User: How does an antibody grip a surface where acidic and basic side chains alternate around a few nonpolar ones? That is the problem at this site on a BTB domain-containing protein from Acanthomorphata.

The target sequence, possibly a single domain, is: MDMAHVASHGKLLLQRLHEQREMDFLCDITIMVRDVEFRAHRNILAAFSKYFSSQAEKGQEITTLDPEKVSRYALEKLLEFIYTGQMNLSRYVCEALMTVQTS

The starting Fv is: VH: EVQLVQSGAEVKKPGSSVKVSCKASGGNFRIGSISWVRQAPGQGLEWMGVIFKISKTTNYAQKFQGRVTITADESTSTAYMELSSLRSEDTAVYYCARRPLESEGYDSWGQGTLVTVSS VL: NFMLTQPHSVSESPGKTVTISCTRSSGSIGSTYVQWYQQRPGSAPTTVIYENDKRPSGVPDRFSGSIDSSSNSASLTISGLKTEDEADYYCQSLDDSTGERVFGGGTKLTVL

In silico complex, binder last:
Amino acid sequence: MDMAHVASHGKLLLQRLHEQREMDFLCDITIMVRDVEFRAHRNILAAFSKYFSSQAEKGQEITTLDPEKVSRYALEKLLEFIYTGQMNLSRYVCEALMTVQTS
Amino acid sequence: EVQLVQSGAEVKKPGSSVKVSCKASGGNFRIGSISWVRQAPGQGLEWMGVIFKISKTTNYAQKFQGRVTITADESTSTAYMELSSLRSEDTAVYYCARRPLESEGYDSWGQGTLVTVSS
Amino acid sequence: NFMLTQPHSVSESPGKTVTISCTRSSGSIGSTYVQWYQQRPGSAPTTVIYENDKRPSGVPDRFSGSIDSSSNSASLTISGLKTEDEADYYCQSLDDSTGERVFGGGTKLTVL
Repeated sequence: MDMAHVASHGKLLLQRLHEQREMDFLCDITIMVRDVEFRAHRNILAAFSKYFSSQAEKGQEITTLDPEKVSRYALEKLLEFIYTGQMNLSRYVCEALMTVQTS
Repeated sequence: EVQLVQSGAEVKKPGSSVKVSCKASGGNFRIGSISWVRQAPGQGLEWMGVIFKISKTTNYAQKFQGRVTITADESTSTAYMELSSLRSEDTAVYYCARRPLESEGYDSWGQGTLVTVSS
Repeated sequence: NFMLTQPHSVSESPGKTVTISCTRSSGSIGSTYVQWYQQRPGSAPTTVIYENDKRPSGVPDRFSGSIDSSSNSASLTISGLKTEDEADYYCQSLDDSTGERVFGGGTKLTVL
């Protein structure tokens, strides 16, 4: 068995799901920041965050974030992180993570 | 590429209502928002309101609050703007415009619908 | 709750560079994003810049946008002017207190 292929499986899967999000394929949740709509997969978000897990248990298809706690830019970067596991952790991403995970 | 085609020009009397349609083709109609923007002859662009089609929520400019209703019909991929209690000052070209996900900018504009209000 | 002020008209020769300003009357220009629309006579608007400095597909890179916090303004810059750039140009931003989109008054660009 090629252990390198096993180790990269999750990364490849997330890359494919990230592509699906960018194409709005099979997305089932809308996240609003002010008047800007973001689409994502509830199961991916729920696996990452208790906030989104709670929204999914309630059947929430639309979630509005407080723009003073999570800016549009921070949400973009948070979604990149959730879907790729990669990015430089900035103050904006850290603030968004704390907001979504403590709620 | 999403294309927006609007209903034809209308002539209306003061006090009546007009309902302009905006039919989308291409893309997923349910996704994104449809905004309505008007332009009086020789004047600039004036934002009237928006509908967010997934949530079916609307927001209207204060100037038009109580007179404007924006709706969407997913089965026909058509958005509508209805303006009531028409006055001569409502004479304008009315545009619909689509804003895609995760964007502040419109990626498609309808061709415009001239509404003339005269006695 | 704020206004966006643009010059009424600007003009410049083909091949040159023009900058159109968009000044916000209250609150910070940087608190939301600025869009720019081009409207040729008798036509619907089209987007040439969104989110301060991004170009839609098909818009040439001679169109650029910027923000200047010190003057509380946005700018649309068009380099290498062509006669087909002759049009009205509108800036737009979100008033996040009302959720309304505010347009500037428009600028007529003449290419001499």

Expert: It has to match charges locally while covering the nonpolar surface between them. In the starting model, VH R99 and VL R101 pair with target D35, VL D96 with target R34, VL E51 with target R72, and VH E102 with target R21. Numbering runs sequentially along each chain, without an antibody scheme. All structures and binding effects here are computed, and none has been tested experimentally.

User: The first candidate combines VH I31L and S55I. I31 in CDR-H1 rests against target D24, and S55 in CDR-H2 against target I62. What is your verdict?

Expert: Favourable; predicted binding rises sharply, making this the current lead. L31 stays against D24, I55 spans target T30, M32 and I62, and VH E104 gains a salt bridge to target R72. Fuller coverage of that largely nonpolar strand surface plausibly helps, though the pair does not separate the swaps' contributions.

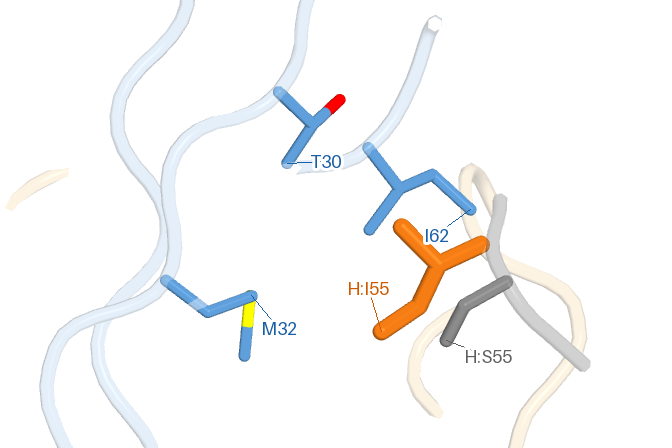
VH S55I beside target T30, M32 and I62, with the old side chain gray, the new one orange and target residues blue. These views use one predicted model apiece and draw its polar contacts as dashes; the discussion ignores those that don't recur across predictions.

User: VL L94 in CDR-L3 lies against target R34 and D35. Does L94Y at least match the current lead?

Expert: Yes, it is predicted to surpass it, and is carried forward. Tyrosine meets the same residues, so the contacts alone do not explain the gain. Its broad ring and polar tip may suit this charged loop better.

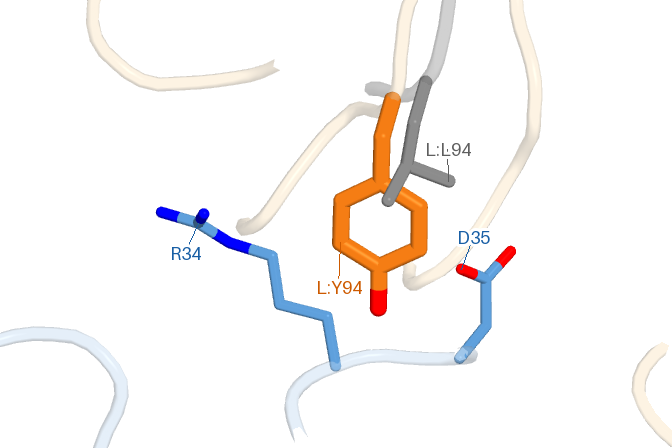
VL L94Y beside target R34 and D35.

User: In CDR-L1, VL T32 touches target R34 and VL Y33 touches target R72. Does T32W with Y33W raise, lower or preserve binding?

Expert: It lowers predicted binding greatly. W32 reaches target R34 and R72, and W33 reaches R72 and Y73, while VH E104 loses contact with target V36. Adjacent bulky rings may disturb the fit, but neither can be blamed alone.

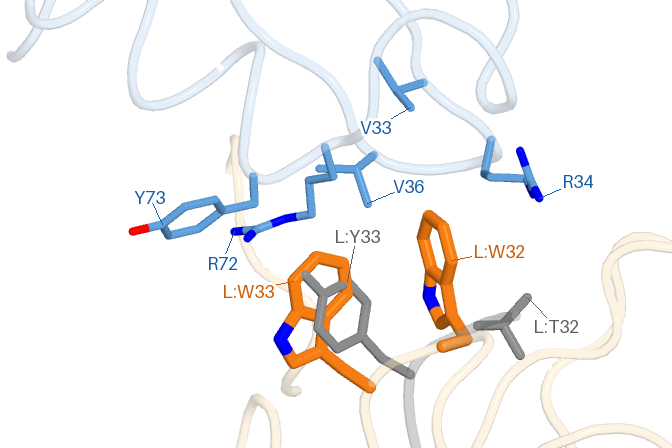
VL T32W and Y33W with target R34, V36, R72 and Y73.

User: VH G32 in CDR-H1 only grazes target E37. Is G32N predicted to bind more strongly?

Expert: No, it is expected to bind far more weakly. Asparagine finds no consistent target contact. The loop may need glycine's small size or backbone freedom.

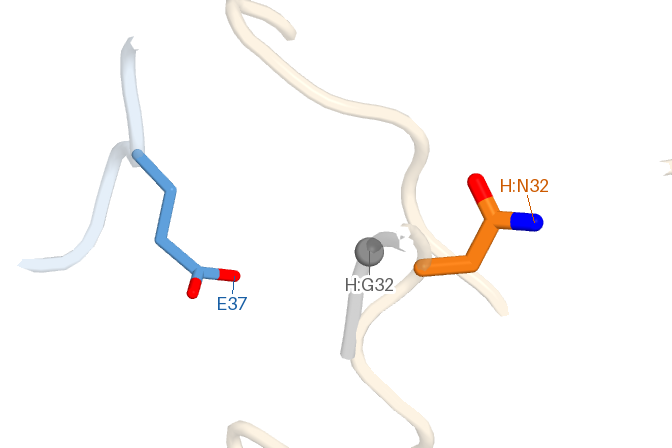
VH G32N near target E37.

User: VH I55 covers target T30, M32 and I62. What is the effect of I55T?

Expert: Negative, as modelled. Threonine retains only I62, as serine does in the starting design. It branches like isoleucine but is probably too short and polar to cover the patch.

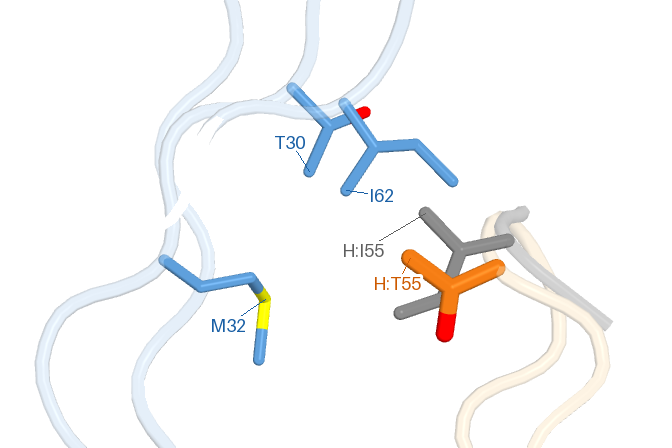
VH I55T beside target T30, M32 and I62.

User: VL Y94 sits against target R34 and D35. How does Y94E affect the bound state?

Expert: It is predicted to be strongly destabilised. No reliable binding arrangement emerges, so the new contacts are unknown. Losing the ring and bringing an acid near D35 could both hurt.

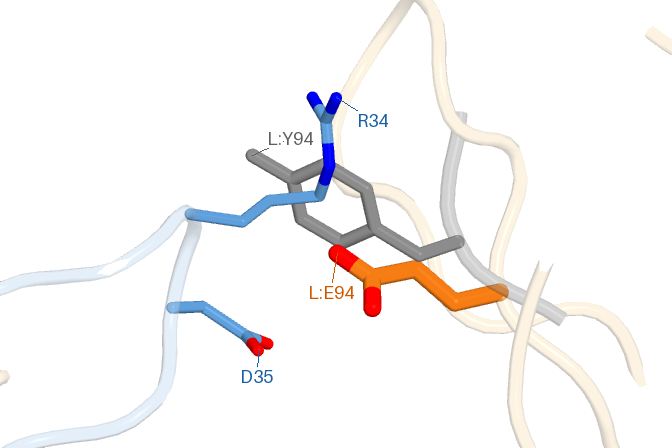
VL Y94E with target R34 and D35.

User: VH E104 in CDR-H3 touches target V36 and pairs with R72, but lies near the similarly charged D35. What is the verdict on E104L?

Expert: Unfavourable; computed binding drops steeply, and the complex cannot be placed with confidence. Any relief from repulsion seems outweighed by putting a nonpolar group in charged surroundings.

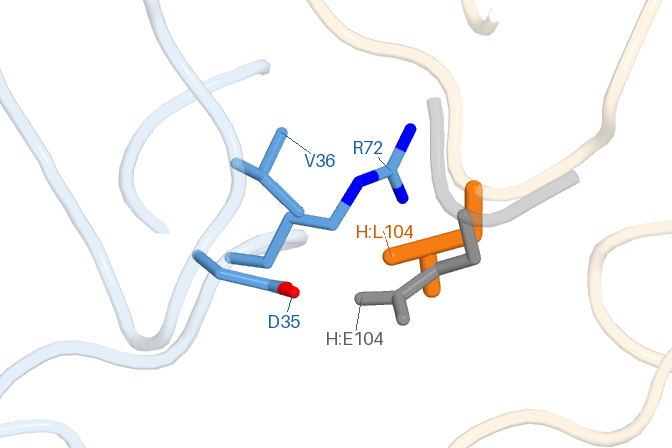
VH E104L with target D35, V36 and R72.

User: VH R30 in CDR-H1 forms a salt bridge with target D24, close to the positive target R39. Does R30Y hold level with the current lead?

Expert: No, its predicted binding falls short. Tyrosine merely brushes R39 and gives up the D24 pairing, which probably matters more than the nearby repulsion.

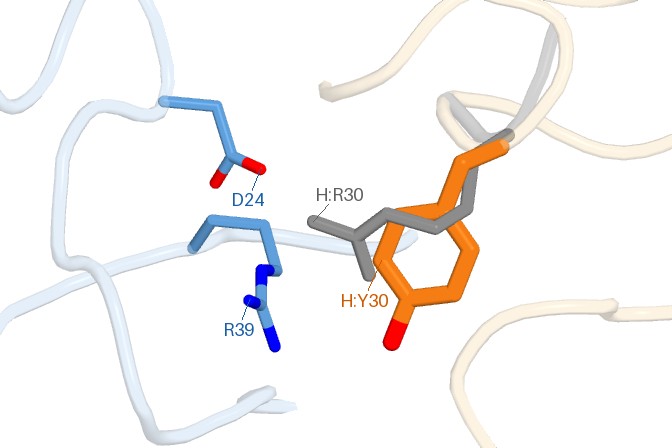
VH R30Y near target D24 and R39.

User: VH E102 in CDR-H3 pairs with target R21, rests on F38 and hydrogen-bonds backbone to backbone with E37. Does E102W raise, lower or preserve binding?

Expert: It lowers modelled binding substantially. Tryptophan keeps that backbone bond, makes a backbone hydrogen bond to target R72, and touches R21, F38, E76 and L79. The wider contact apparently cannot replace the salt bridge to R21.

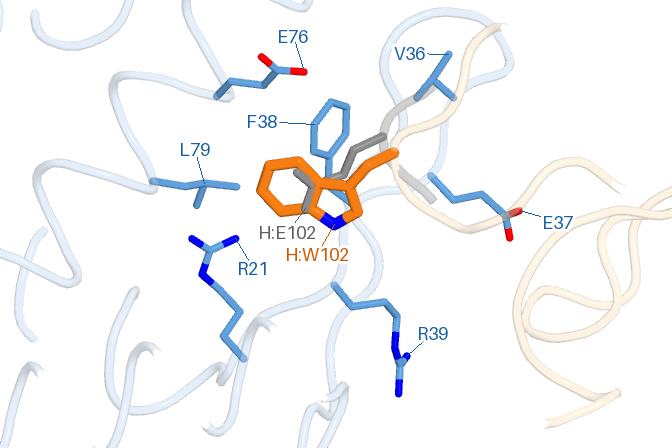
VH E102W among target R21, E37, F38, E76 and L79.

User: Back at VH E104, with its contacts to target V36 and R72, is E104D predicted to bind more strongly?

Expert: No, the prediction is comparable, and the current lead keeps glutamate. Aspartate holds the R72 salt bridge while leaving V36 and the vicinity of target D35. Together with the leucine result, this suggests that charge matters more here than length.

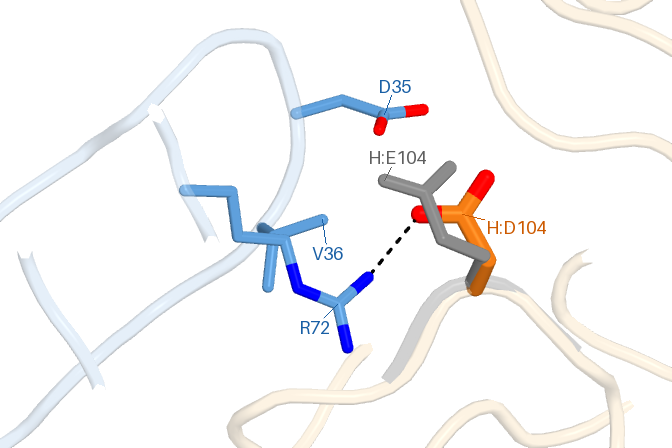
VH E104D with target D35, V36 and R72.

User: VL T32 touches target R34, and VL Y94 touches R34 and D35. What is the effect of T32D with Y94L?

Expert: Negative, by prediction. D32 forms a salt bridge with R34, and L94 still meets R34 and D35. The earlier comparison favours tyrosine over leucine, so the reversion may explain the loss. The effect of T32D alone remains unknown.

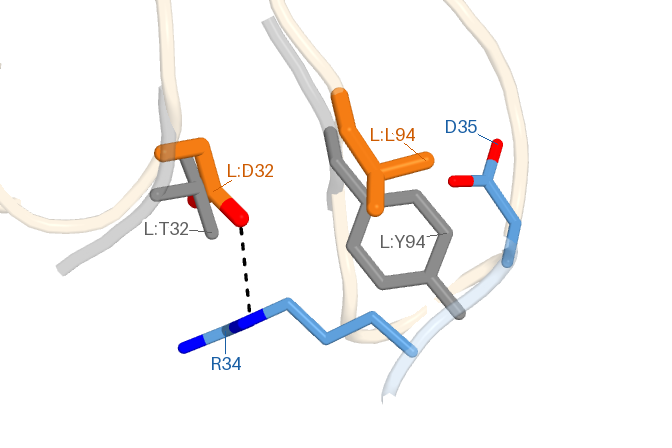
VL T32D and Y94L beside target R34 and D35.

User: VH I55 lies across target T30, M32 and I62. How would you characterise the bound state with I55Y?

Expert: Greatly destabilised in the model. Tyrosine touches target E61 and I62 and hydrogen-bonds to the E61 backbone, but leaves T30 and M32. Serine and threonine miss those residues too, suggesting that a nonpolar shape that fits counts for more than bulk.

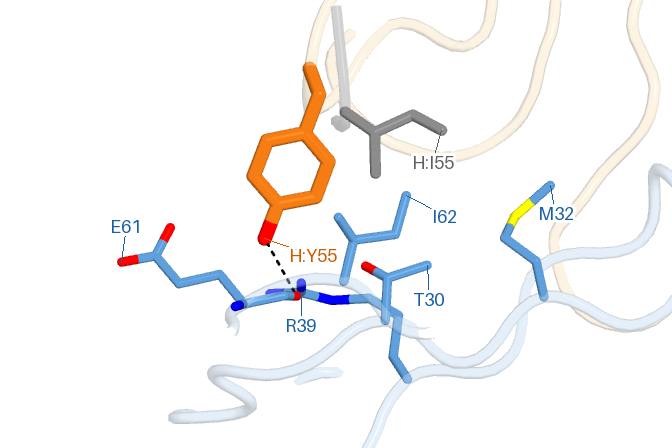
VH I55Y with target T30, M32, E61 and I62.

User: VH S33 in CDR-H1 makes only glancing contact with target E37. What verdict does S33K get?

Expert: Unfavourable; expected binding falls a long way. Lysine lies against E37 and forms a salt bridge with it, while VH E104 loses target V36. Accommodating a long, charged side chain here may cost more than the pairing returns.

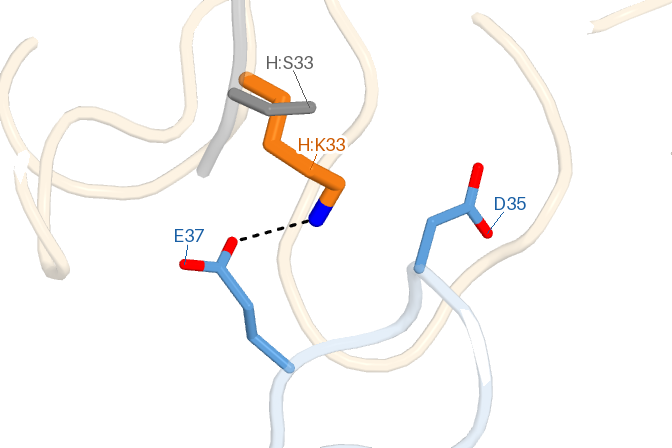
VH S33K near target D35 and E37.

User: VL Y33 leans on target R72. I need a candidate at least as good as the current lead. Does Y33E clear that bar?

Expert: Yes, it is predicted to bind better, and becomes the current lead. E33 forms a salt bridge with R72, while VH E104 loses its own but stays in contact. This helical arginine seems to favour an acid over an aromatic ring at VL 33.

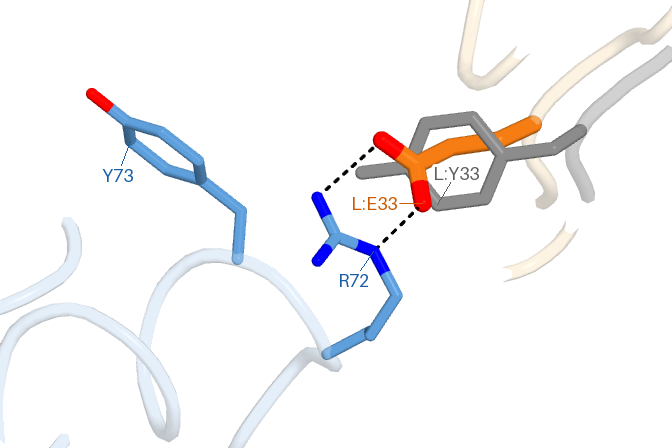
VL Y33E beside target R72 and Y73.

User: VH F52 in CDR-H2 covers target M32, D35 and E37, and VH L101 in CDR-H3 meets target E37 and R39. Does F52Y with L101F raise, lower or preserve binding?

Expert: It lowers computed binding. F101 adds target D24, but Y52 keeps only D35 and E37. VH I55 also loses M32, and VH E104 loses target V36. Uncovering the methionine may be the cost, though the swaps cannot be judged separately.

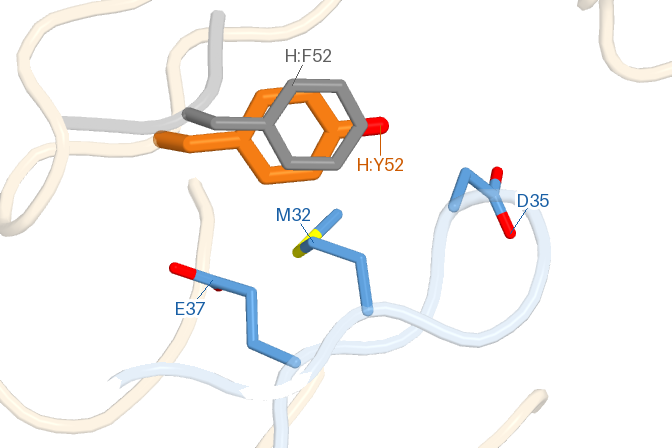
VH F52Y with target M32, D35 and E37.

User: VH I54 in CDR-H2 rests against target R39. Is I54L expected to bind more strongly?

Expert: No, predicted binding is about the same, so isoleucine stays. Leucine keeps the R39 contact, and a backbone hydrogen bond appears between VH S33 and target E37. Either isomer seems able to lie along the arginine.

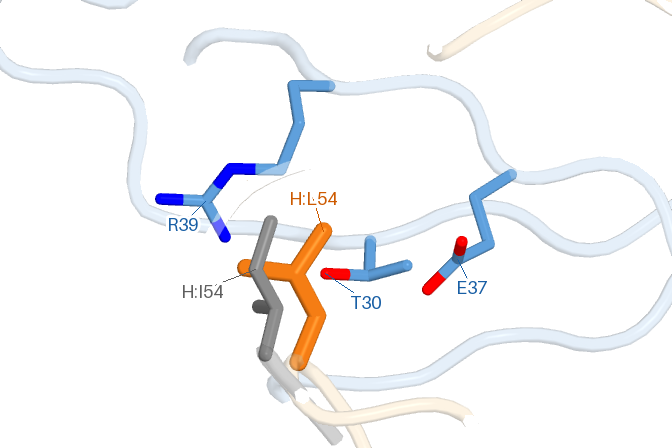
VH I54L near target T30, E37 and R39.

User: VH L101 sits against target E37 and R39. What does L101H do to binding?

Expert: The predicted effect is negative, and large. The model settles on no dependable arrangement, so contacts cannot explain it. A polar ring may be a poor substitute for leucine against the hydrocarbon stems of those side chains.

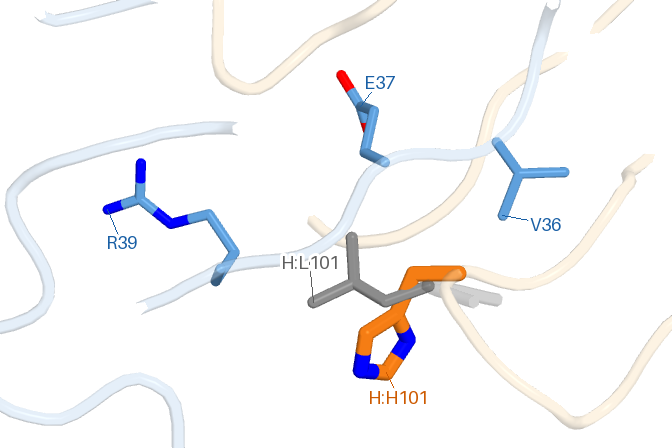
VH L101H with target V36, E37 and R39.

User: VH F52 contacts target M32, D35 and E37. What is the impact of F52D on the bound state?

Expert: It is severely destabilised, by prediction. Aspartate touches only E37, putting like charges together, although VH R99 gains a salt bridge to that residue. Repulsion probably compounds the loss of M32 contact, which tyrosine here also gives up.

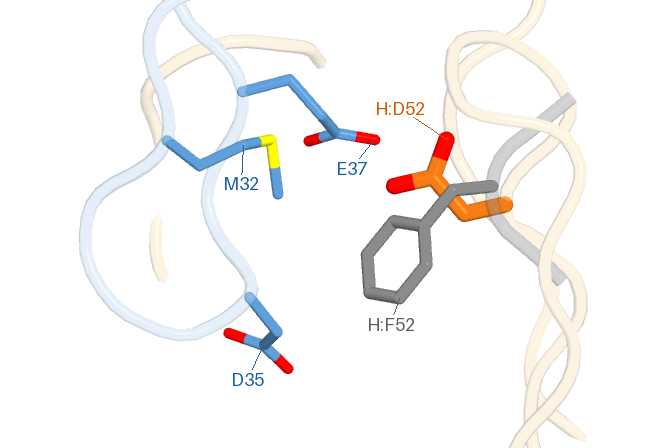
VH F52D beside target M32, D35 and E37.

User: Which candidate ranks highest overall?

Expert: The one carrying VH I31L and S55I with VL Y33E and L94Y. It is predicted to bind far better than the start, with a confidently modelled interface.

Its sequence is: VH: EVQLVQSGAEVKKPGSSVKVSCKASGGNFRLGSISWVRQAPGQGLEWMGVIFKIIKTTNYAQKFQGRVTITADESTSTAYMELSSLRSEDTAVYYCARRPLESEGYDSWGQGTLVTVSS VL: NFMLTQPHSVSESPGKTVTISCTRSSGSIGSTEVQWYQQRPGSAPTTVIYENDKRPSGVPDRFSGSIDSSSNSASLTISGLKTEDEADYYCQSYDDSTGERVFGGGTKLTVL

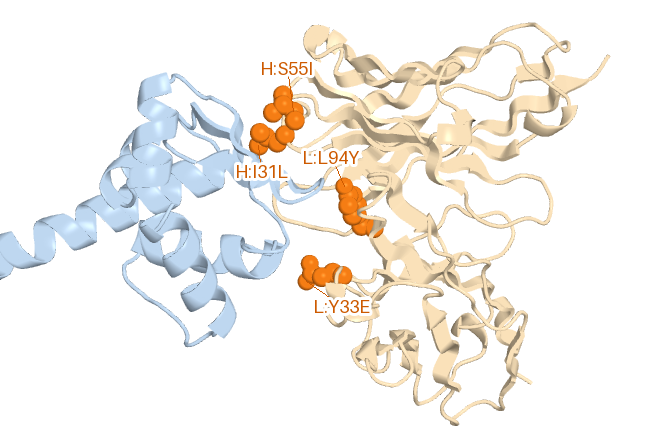
The whole final complex, with the target pale blue, the binder pale orange and side chains that differ from the start as orange spheres.

User: What does this target want from a binder?

Expert: The predictions favour fitted nonpolar side chains over the target's strands: VH F52 and I55 around target M32, VH L101 against target E37 and R39, and isoleucine or leucine at VH 54. Against the target's R34 and D35 loop, they favour tyrosine at VL 94.

Around these, they favour matched charges. VH E102 pairs with target R21 and VH R30 with target D24, while VL E33, VL E51 and an acid at VH 104 gather at target R72. VH R99 and VL R101 pair with target D35, and VL D96 with target R34, though no swap tests them.

They favour keeping VH G32 and S33 small, and disfavour paired tryptophans in CDR-L1, acids at VH 52 or VL 94, histidine at VH 101, and polar or oversized residues at VH 55. An added contact or salt bridge is a poor reason to sacrifice an existing fit.